Researcher: The target is immunity protein 51 of a polymorphic toxin system from Mycobacteriaceae, possibly just one domain of it: MDPFFLDDEDPASVALLLSTGDLTVDAAVEAHGHTPNGDFWTGVAEYLISNYRPDLSDVFEFDPEAGTFAAYGNRDQLLALADLMRPAVTDSDAIGALISTATAAGHEFDD

The starting binder is a nanobody: QVQLVESGGGLVQPGRSLRLSCAASGYSISGYYLAWYRQAPGKQRELVASISSSGDAYYADSVKGRFTISRDNGKNTVYLQMNSLKPEDTAVYYCNVPVTPYWGQGTQVTVSS

Predicted starting complex, target first:
């Protein structure tokens, strides 16, 4: 699951979590004019869903904090979301290209 | 150095099948989402199919029931089985790890009588 954590102790309330603020990609996020907080990564998740899994557009609840990305929903769908986000979270070139493309498409990050 | 190499394209008659392959090198596909895109002349590149690391697949409406995406992590390869091909499937087909800037040269698929 790295760098994500899946909290599935309660099968009625499964959460996908990402601790923010100490990721290697943070410098690239900041260089592109954004704050790498929970709101930023929620914006990344929403952009990726709209472009790669539009069938998942209404299946998650997001509850970001300054230090945490959090998504709630179905376990298998959360795992698919983690797979989509992992390159952005782990590869500075990937997140830089994503921010540029998303901004050009009119996507707004709420960080 | 990351490389993605698509193969298996060609010229076929409507109703026939092709199987595309995408071999990755310099990058392990294990634990990553994989996707096939296509681009016809004068059109934007569009998502055709994608597959999670656990095998959860998504298909564009235009290819559902005709195309099947699969992966073999041991060979570092993703596949697209294309059945019941139609002239509107004519395009260059690309594989990609979504979100990354890594693209191959693509493989041409032409469906024509």
């Amino acid at each position: 699951m790295d760098p994500f954590f899946l909290d599935d102790e309660d099968p009625a309330s499964v959460a996908l979590l990402l601790s923010t603020g100490d990721l290697t990609v943070d410098a690239a996020v900041e260089a592109h004019g954004h704050t790498p907080n929970g709101d930023f990564w929620t914006g990344v998740a929403e952009y990726l869903i709209s472009n790669y899994r539009p069938d998942l557009s209404d299946v998650f609840e997001f509850d970001p904090e300054a230090g945490t990305f959090a998504a709630y929903g179905n376990r298998d769908q959360l795992l698919a979301l983690a797979d989509l986000m992992r390159p952005a979270v782990t590869d500075s070139d990937a997140i830089g290209a994503l921010i540029s493309t998303a901004t050009a498409a009119g996507h707004e990050f709420d960080d | 150095q990351v490389q993605l190499v698509e193969s298996g394209g060609g010229l076929v008659q409507p109703g026939r099948s092709l199987r595309l392959s995408c071999a990755a090198s310099g990058y392990s596909i294990s634990g990553y989402y994989l996707a096939w895109y296509r681009q016809a002349p004068g059109k934007q590149r569009e998502l055709v199919a994608s597959i999670s690391s656990s095998g959860d697949a998504y298909y564009a409406d235009s290819v559902k029931g005709r195309f099947t995406i699969s992966r073999d992590n041991g060979k570092n390869t993703v596949y697209l089985q294309m059945n019941s091909l139609k002239p509107e499937d004519t395009a260059v087909y690309y594989c990609n790890v979504p979100v990354t800037p890594y693209w191959g040269q693509g493989t041409q698929v032409t469906v024509s009588s």

Where does it sit?

Modeller: On a largely helical surface of the target. With both chains numbered sequentially, the nanobody's CDR1 and CDR2 meet the stretch from Ala80 to Pro87 and the loop from Arg53 to Asp55. Its framework lies against the target's Tyr52, and CDR3 reaches a nonpolar patch of Leu48, Pro87, Ala88 and Leu98. All structures and binding effects here are computed predictions, not experimental measurements.

Researcher: With that design as the reference, what does Tyr32His do in CDR1?

Modeller: It ranks about the same. The smaller ring keeps the target's Pro87 but leaves Arg86. The nanobody repositions, gaining framework contacts while its Asp56 loses a salt bridge to the target's Arg53, so gains and losses may cancel.

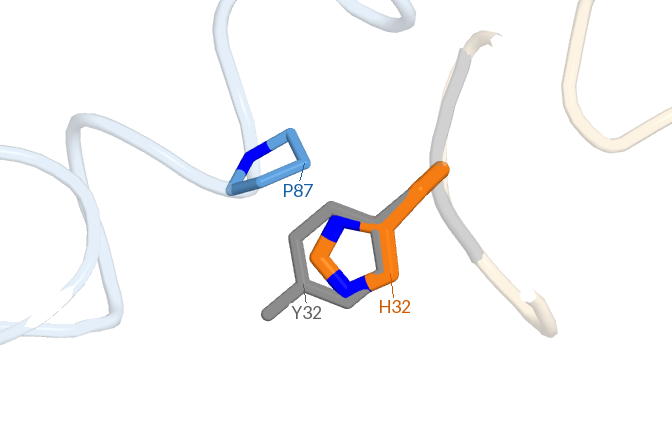
Tyr32His near the target's Pro87, with the old binder laid onto the new pose; close-ups show old side chains in gray, new ones in orange and target residues in blue. The close-ups each come from a single predicted structure, whose polar contacts are dashed; the text follows the consensus of the predictions, so the two can differ.

Researcher: And Ser53Asn + Tyr58Leu in CDR2?

Modeller: The ranking holds level. Asparagine keeps the backbone hydrogen bond to the target's Asp83 but loses serine's side-chain bond, and leucine only grazes the loop that tyrosine covered. New CDR3 contacts may compensate.

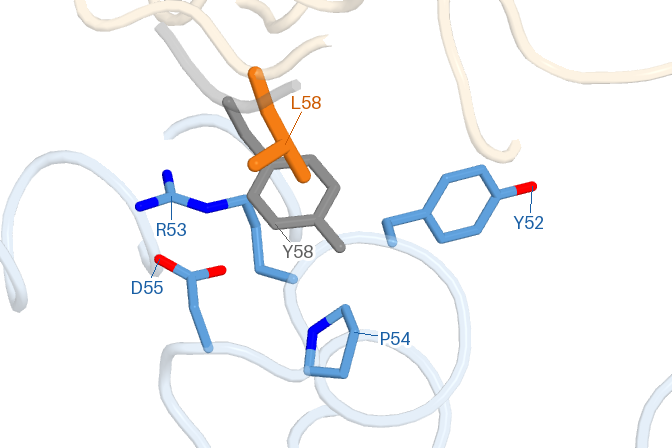
Tyr58Leu beside the target's Tyr52, Arg53, Pro54 and Asp55.

Researcher: What about Asp56Thr, also in CDR2?

Modeller: That ranks worse. Aspartate pairs with the target's Arg53, which neutral threonine cannot do by charge. The new placement is too uncertain to describe.

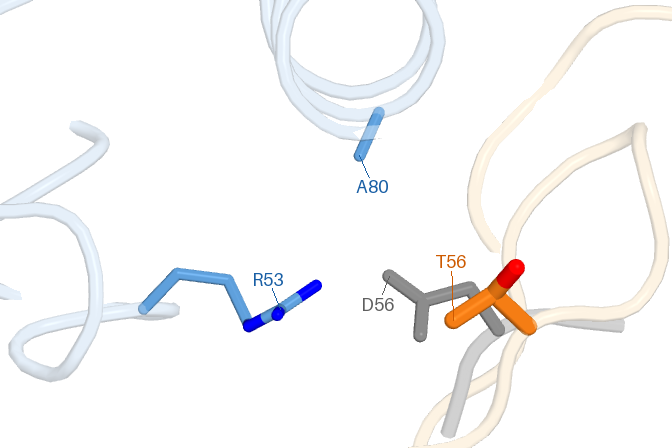
Asp56Thr with the target's Arg53 and Ala80.

Researcher: Val97Ile in CDR3?

Modeller: No real change in rank. Valine only brushes the target's Pro87 and isoleucine finds no consistent partner, so this position seems peripheral.

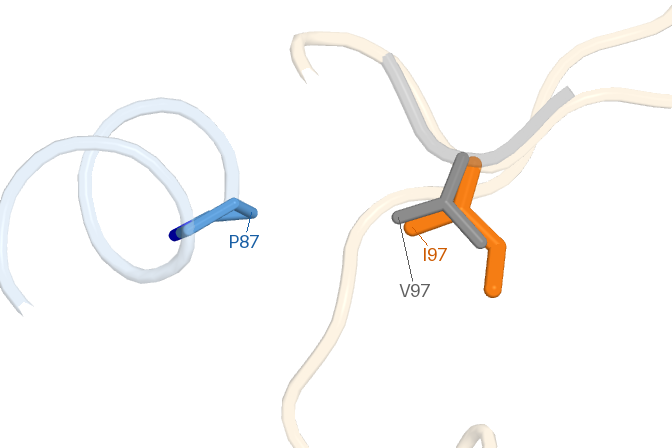
Val97Ile near the target's Pro87.

Researcher: Next door, Pro98Ile?

Modeller: It ranks alongside the reference. Isoleucine keeps proline's contact with the target's Tyr52 and adds Leu48, but the nanobody's Val99 loses Leu48 and Pro87. The larger side chain may simply take over its neighbour's space.

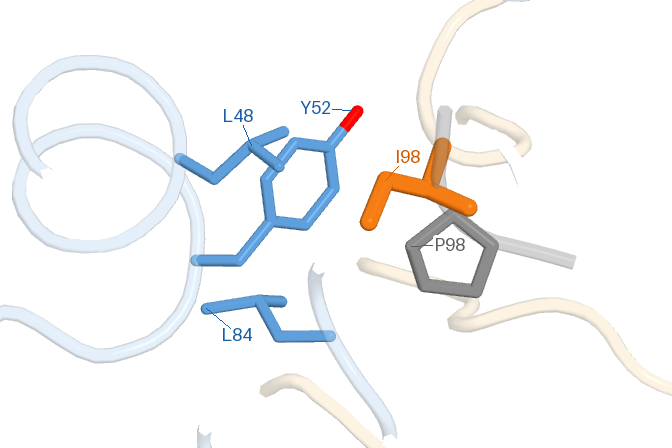
Pro98Ile among the target's Leu48, Tyr52 and Leu84.

Researcher: How does Tyr58Thr fare?

Modeller: The rank hardly moves. Tyrosine spans the target's Arg53, Pro54 and Asp55, while threonine just skims Arg53. That coverage apparently contributes little.

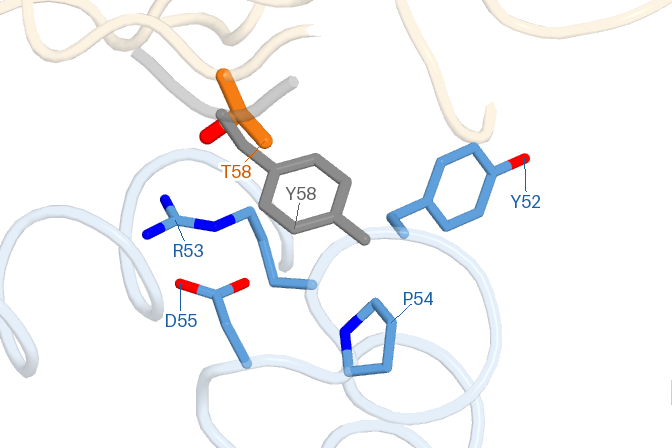
Tyr58Thr beside the target's Tyr52, Arg53, Pro54 and Asp55.

Researcher: And Tyr58Phe?

Modeller: It also ties. The ring still rests on the target's Arg53 and Asp55, though no longer on Pro54, so the hydroxyl looks dispensable.

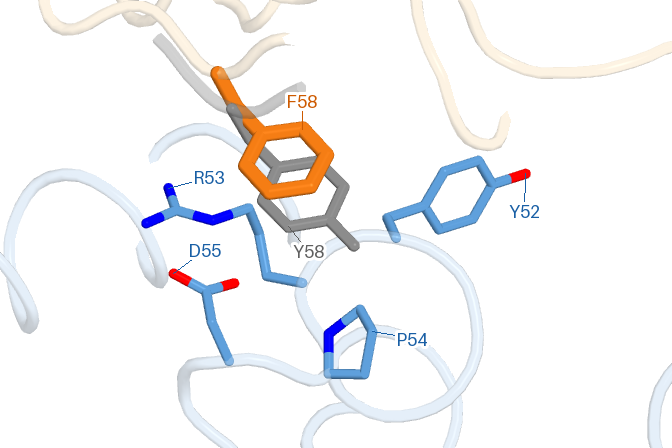
Tyr58Phe with the target's Tyr52, Arg53, Pro54 and Asp55.

Researcher: What happens with Asp56Trp?

Modeller: It is predicted to destabilize the complex. Tryptophan lies against the target's Arg53 and Asp76, but that contact evidently does not replace the salt bridge.

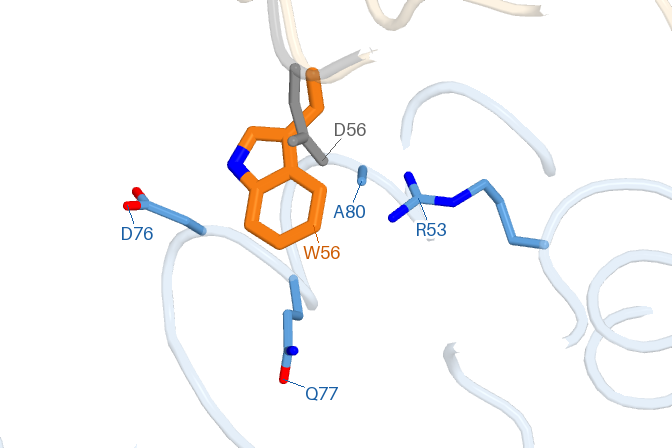
Asp56Trp with the target's Arg53, Asp76, Gln77 and Ala80.

Researcher: And Asp56Val?

Modeller: Far worse in rank, with no reliable placement to inspect. Every replacement here removes the negative charge near the target's Arg53, a plausible shared cause, though it does not explain why valine suffers most.

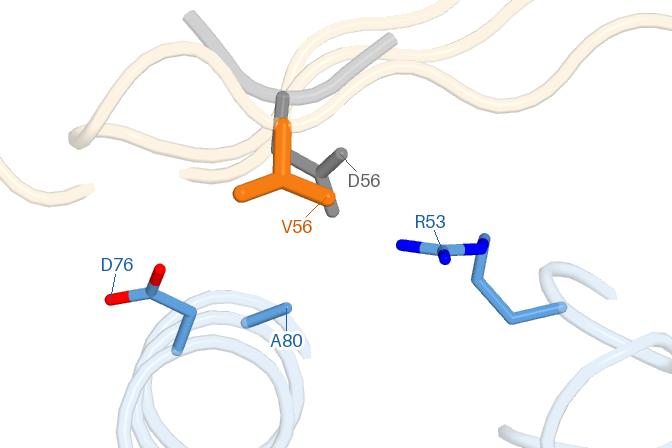
Asp56Val with the target's Arg53, Asp76 and Ala80.

Researcher: What does Ser54Tyr do in CDR2?

Modeller: It ranks better and becomes the reference. Serine hardly reaches the target's Asp83, whereas tyrosine lies against it. The nanobody resettles: its Ala35 meets the target's Tyr52, its Leu47 meets Pro54, and its Tyr37 hydrogen-bonds to the backbone of Asn51. Its Val99 loses some contacts and its Asp56 salt bridge opens, so that bridge is not required in every pose. Tyr32His brings similar changes without a gain, which suggests the new ring itself helps.

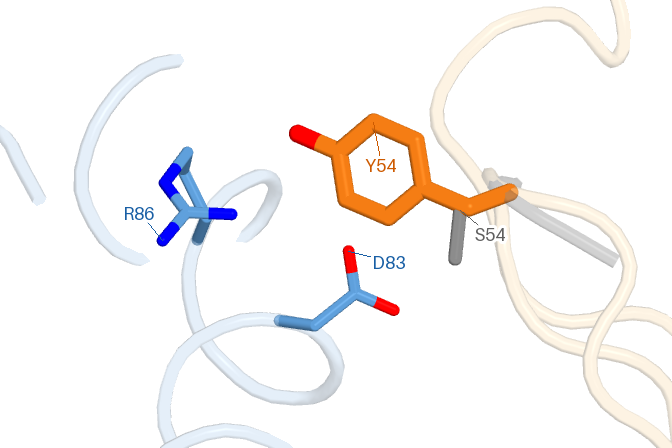
Ser54Tyr with the target's Asp83 and Arg86, the old binder laid onto the new pose.

Researcher: From there, Tyr32Phe + Ala35Gly in CDR1?

Modeller: The pair ranks worse. Phenylalanine keeps the target's Pro87 but lacks the hydroxyl that now bonds to Asp91, and glycine gives up alanine's contact with Tyr52. The nanobody moves, losing hydrogen bonds to the target's Asn51 and Tyr52 backbone. Either mutation could be responsible.

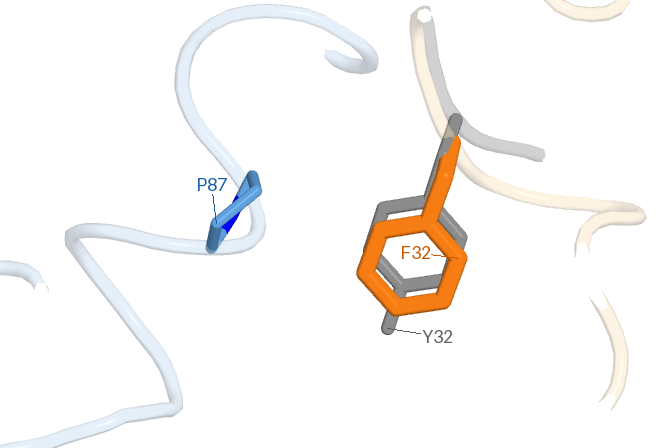
Tyr32Phe near the target's Pro87, the old binder laid onto the new pose.

Researcher: Gly31Val, in the same loop?

Modeller: The prediction is a less stable complex. Glycine only grazes the target's Pro87, while valine's backbone bonds to Arg86 and the Asp56 salt bridge returns. But the nanobody shifts, and its Ala35, Tyr37 and Leu47 lose the contacts gained with Ser54Tyr. Those seem worth more.

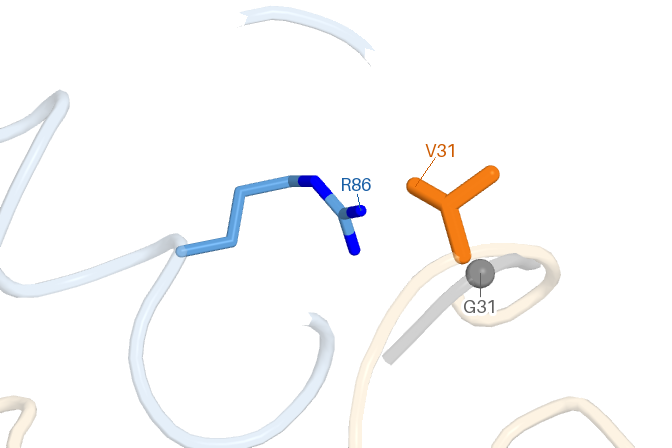
Gly31Val near the target's Arg86, the old binder laid onto the new pose.

Researcher: What about Pro98Ala?

Modeller: It ranks far better, and this round gives a new reference. Alanine still touches the target's Tyr52, the nanobody's Asn96 now lies against that ring too, and its Val99 regains Leu48 and Ala88. Since isoleucine gave no gain here, albeit in the starting design, a small side chain probably matters beyond removing proline, letting CDR3 settle closer.

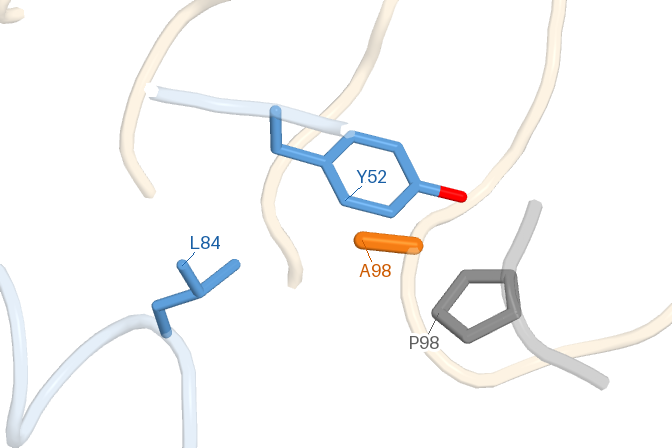
Pro98Ala with the target's Tyr52 and Leu84.

Researcher: Ser53Thr on that background?

Modeller: The ranking is unchanged. Threonine preserves both the backbone and side-chain hydrogen bonds to the target's Asp83, and its added contact there brings no evident benefit.

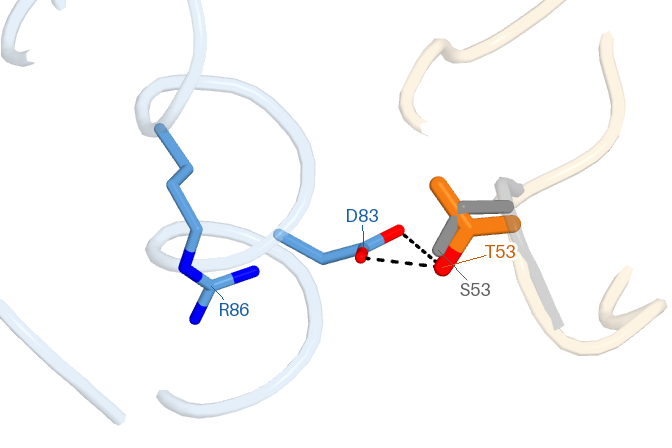
Ser53Thr with the target's Asp83 and Arg86.

Researcher: Asn96Leu in CDR3?

Modeller: This mutation ranks worse. Leucine is similar in size and still touches the target's Tyr52, but cannot hydrogen-bond to it as asparagine does. That bond is the likely loss.

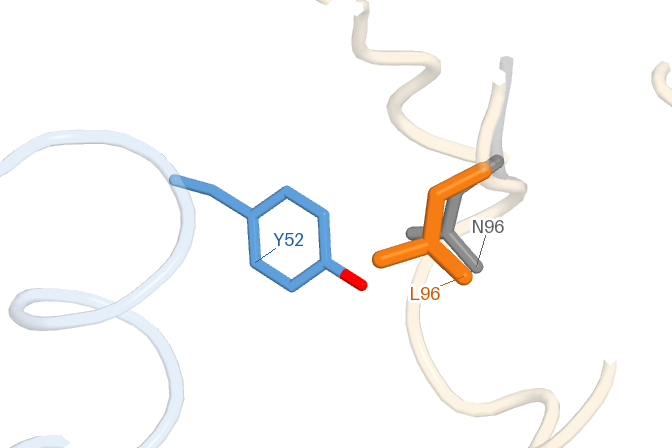
Asn96Leu beside the target's Tyr52.

Researcher: And Ser50Phe in CDR2?

Modeller: It is predicted to destabilize the complex greatly. Serine's hydrogen bond to the backbone of the target's Tyr52 gives way to ring contact, and the nanobody's Ala35, Tyr37 and Leu47 lose contacts with Tyr52 or Asn51. The bulk probably pries this region apart, despite gains elsewhere.

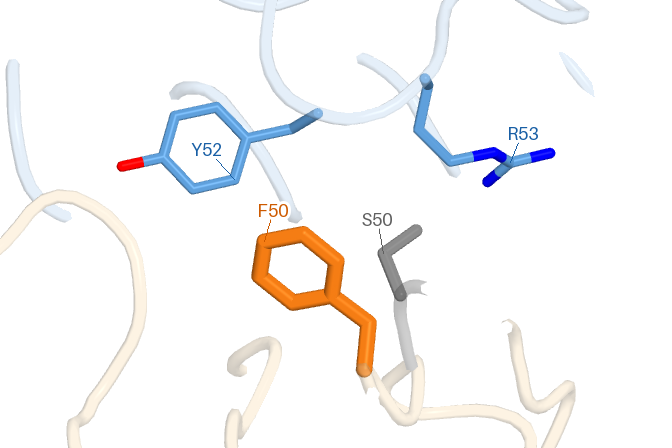
Ser50Phe with the target's Tyr52 and Arg53.

Researcher: How about Thr100Val + Pro101Ala in CDR3?

Modeller: Together they rank better and are carried into the reference. Threonine has no lasting contact, whereas valine rests on the target's Ala94, and position 101 trades the target's Ala97 for Thr101. Nonpolar side chains plausibly suit this helix face, but neither mutation can be credited alone.

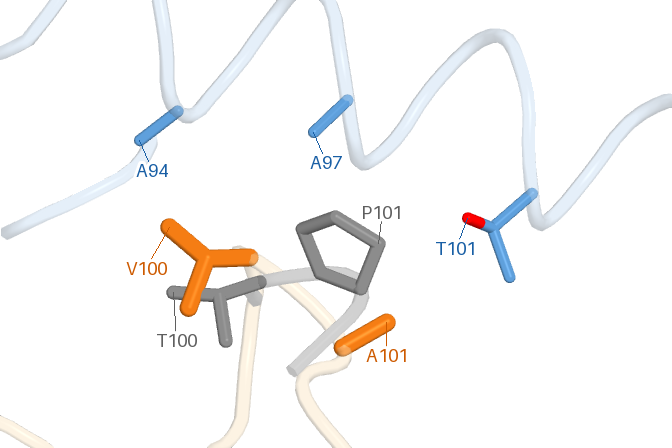
Thr100Val + Pro101Ala with the target's Ala94, Ala97 and Thr101.

Researcher: What does Ser52Tyr do in CDR2?

Modeller: It ranks far worse. The ring presses on the target's Asp83, which serine only brushes, and the nanobody's Ser53 loses both hydrogen bonds to that residue. Crowding is the likely cause, and a restored Asp56 salt bridge does not make up for it.

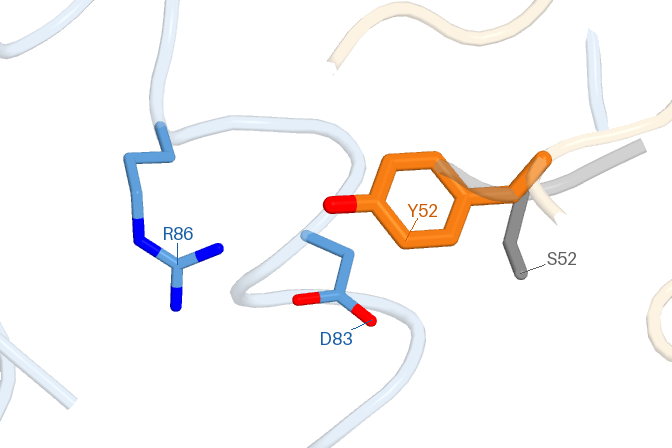
Ser52Tyr with the target's Asp83 and Arg86.

Researcher: And Val99Trp in CDR3?

Modeller: A large destabilization is predicted. Tryptophan keeps the target's Leu48, Pro87, Ala94 and Leu98 but loses Ala88, and the nanobody's Tyr33 leaves Asp83. These modest changes do not fully explain the drop, though the ring may be too big for valine's pocket.

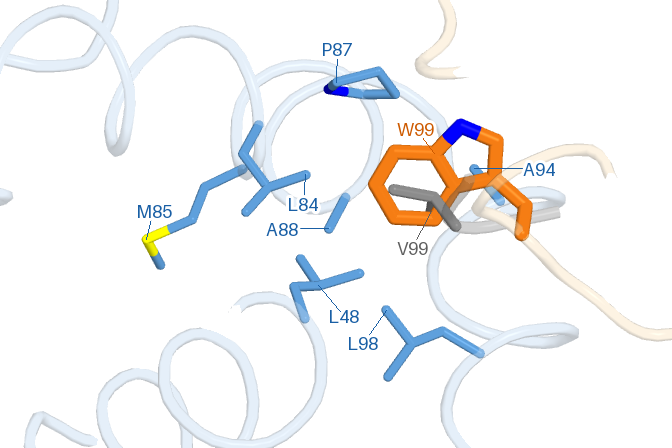
Val99Trp among the target's Leu48, Leu84, Met85, Pro87, Ala88, Ala94 and Leu98.

Researcher: Which design comes out best overall?

Modeller: The one with Ser54Tyr + Pro98Ala + Thr100Val + Pro101Ala. It ranks far better than the start, and its interface is predicted with confidence: QVQLVESGGGLVQPGRSLRLSCAASGYSISGYYLAWYRQAPGKQRELVASISSYGDAYYADSVKGRFTISRDNGKNTVYLQMNSLKPEDTAVYYCNVAVVAYWGQGTQVTVSS

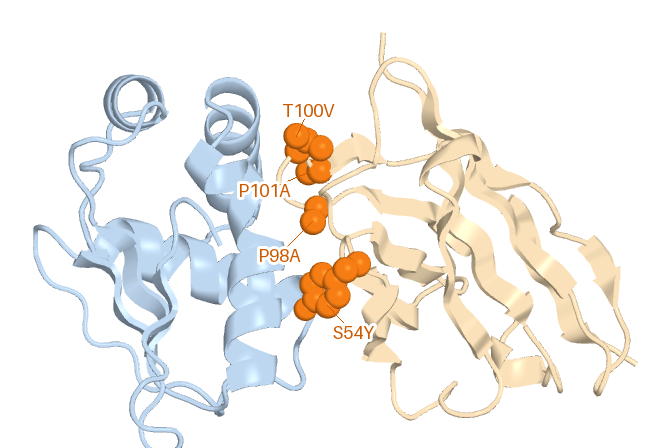
The final complex, with the target in pale blue, the binder in pale orange and side chains that differ from the start as orange spheres.

Researcher: So what does this target want from a binder?

Modeller: The predictions favor a close fit around the target's Tyr52: small binder residues at 35 and 98, hydrogen bonds from Ser50 and Asn96, and framework Tyr37 and Leu47 alongside. At the target's Asp83, they favor serine or threonine at binder position 53 and tyrosine at 54, with 52 kept small. The binder's Tyr33, never varied, links Asp83 to Arg53.

The target's nonpolar patch suits the binder's Val99, with Val100 and Ala101 together on the adjoining helix. Binder position 58 is tolerant, and 97 accepts isoleucine. Asp56 is worth keeping, though it was only varied in the starting design and its salt bridge is absent from the final one. The predictions argue against large aromatics at binder positions 50, 52 and 99, valine at 31, and trading the hydrogen bond at 96 for a purely nonpolar contact.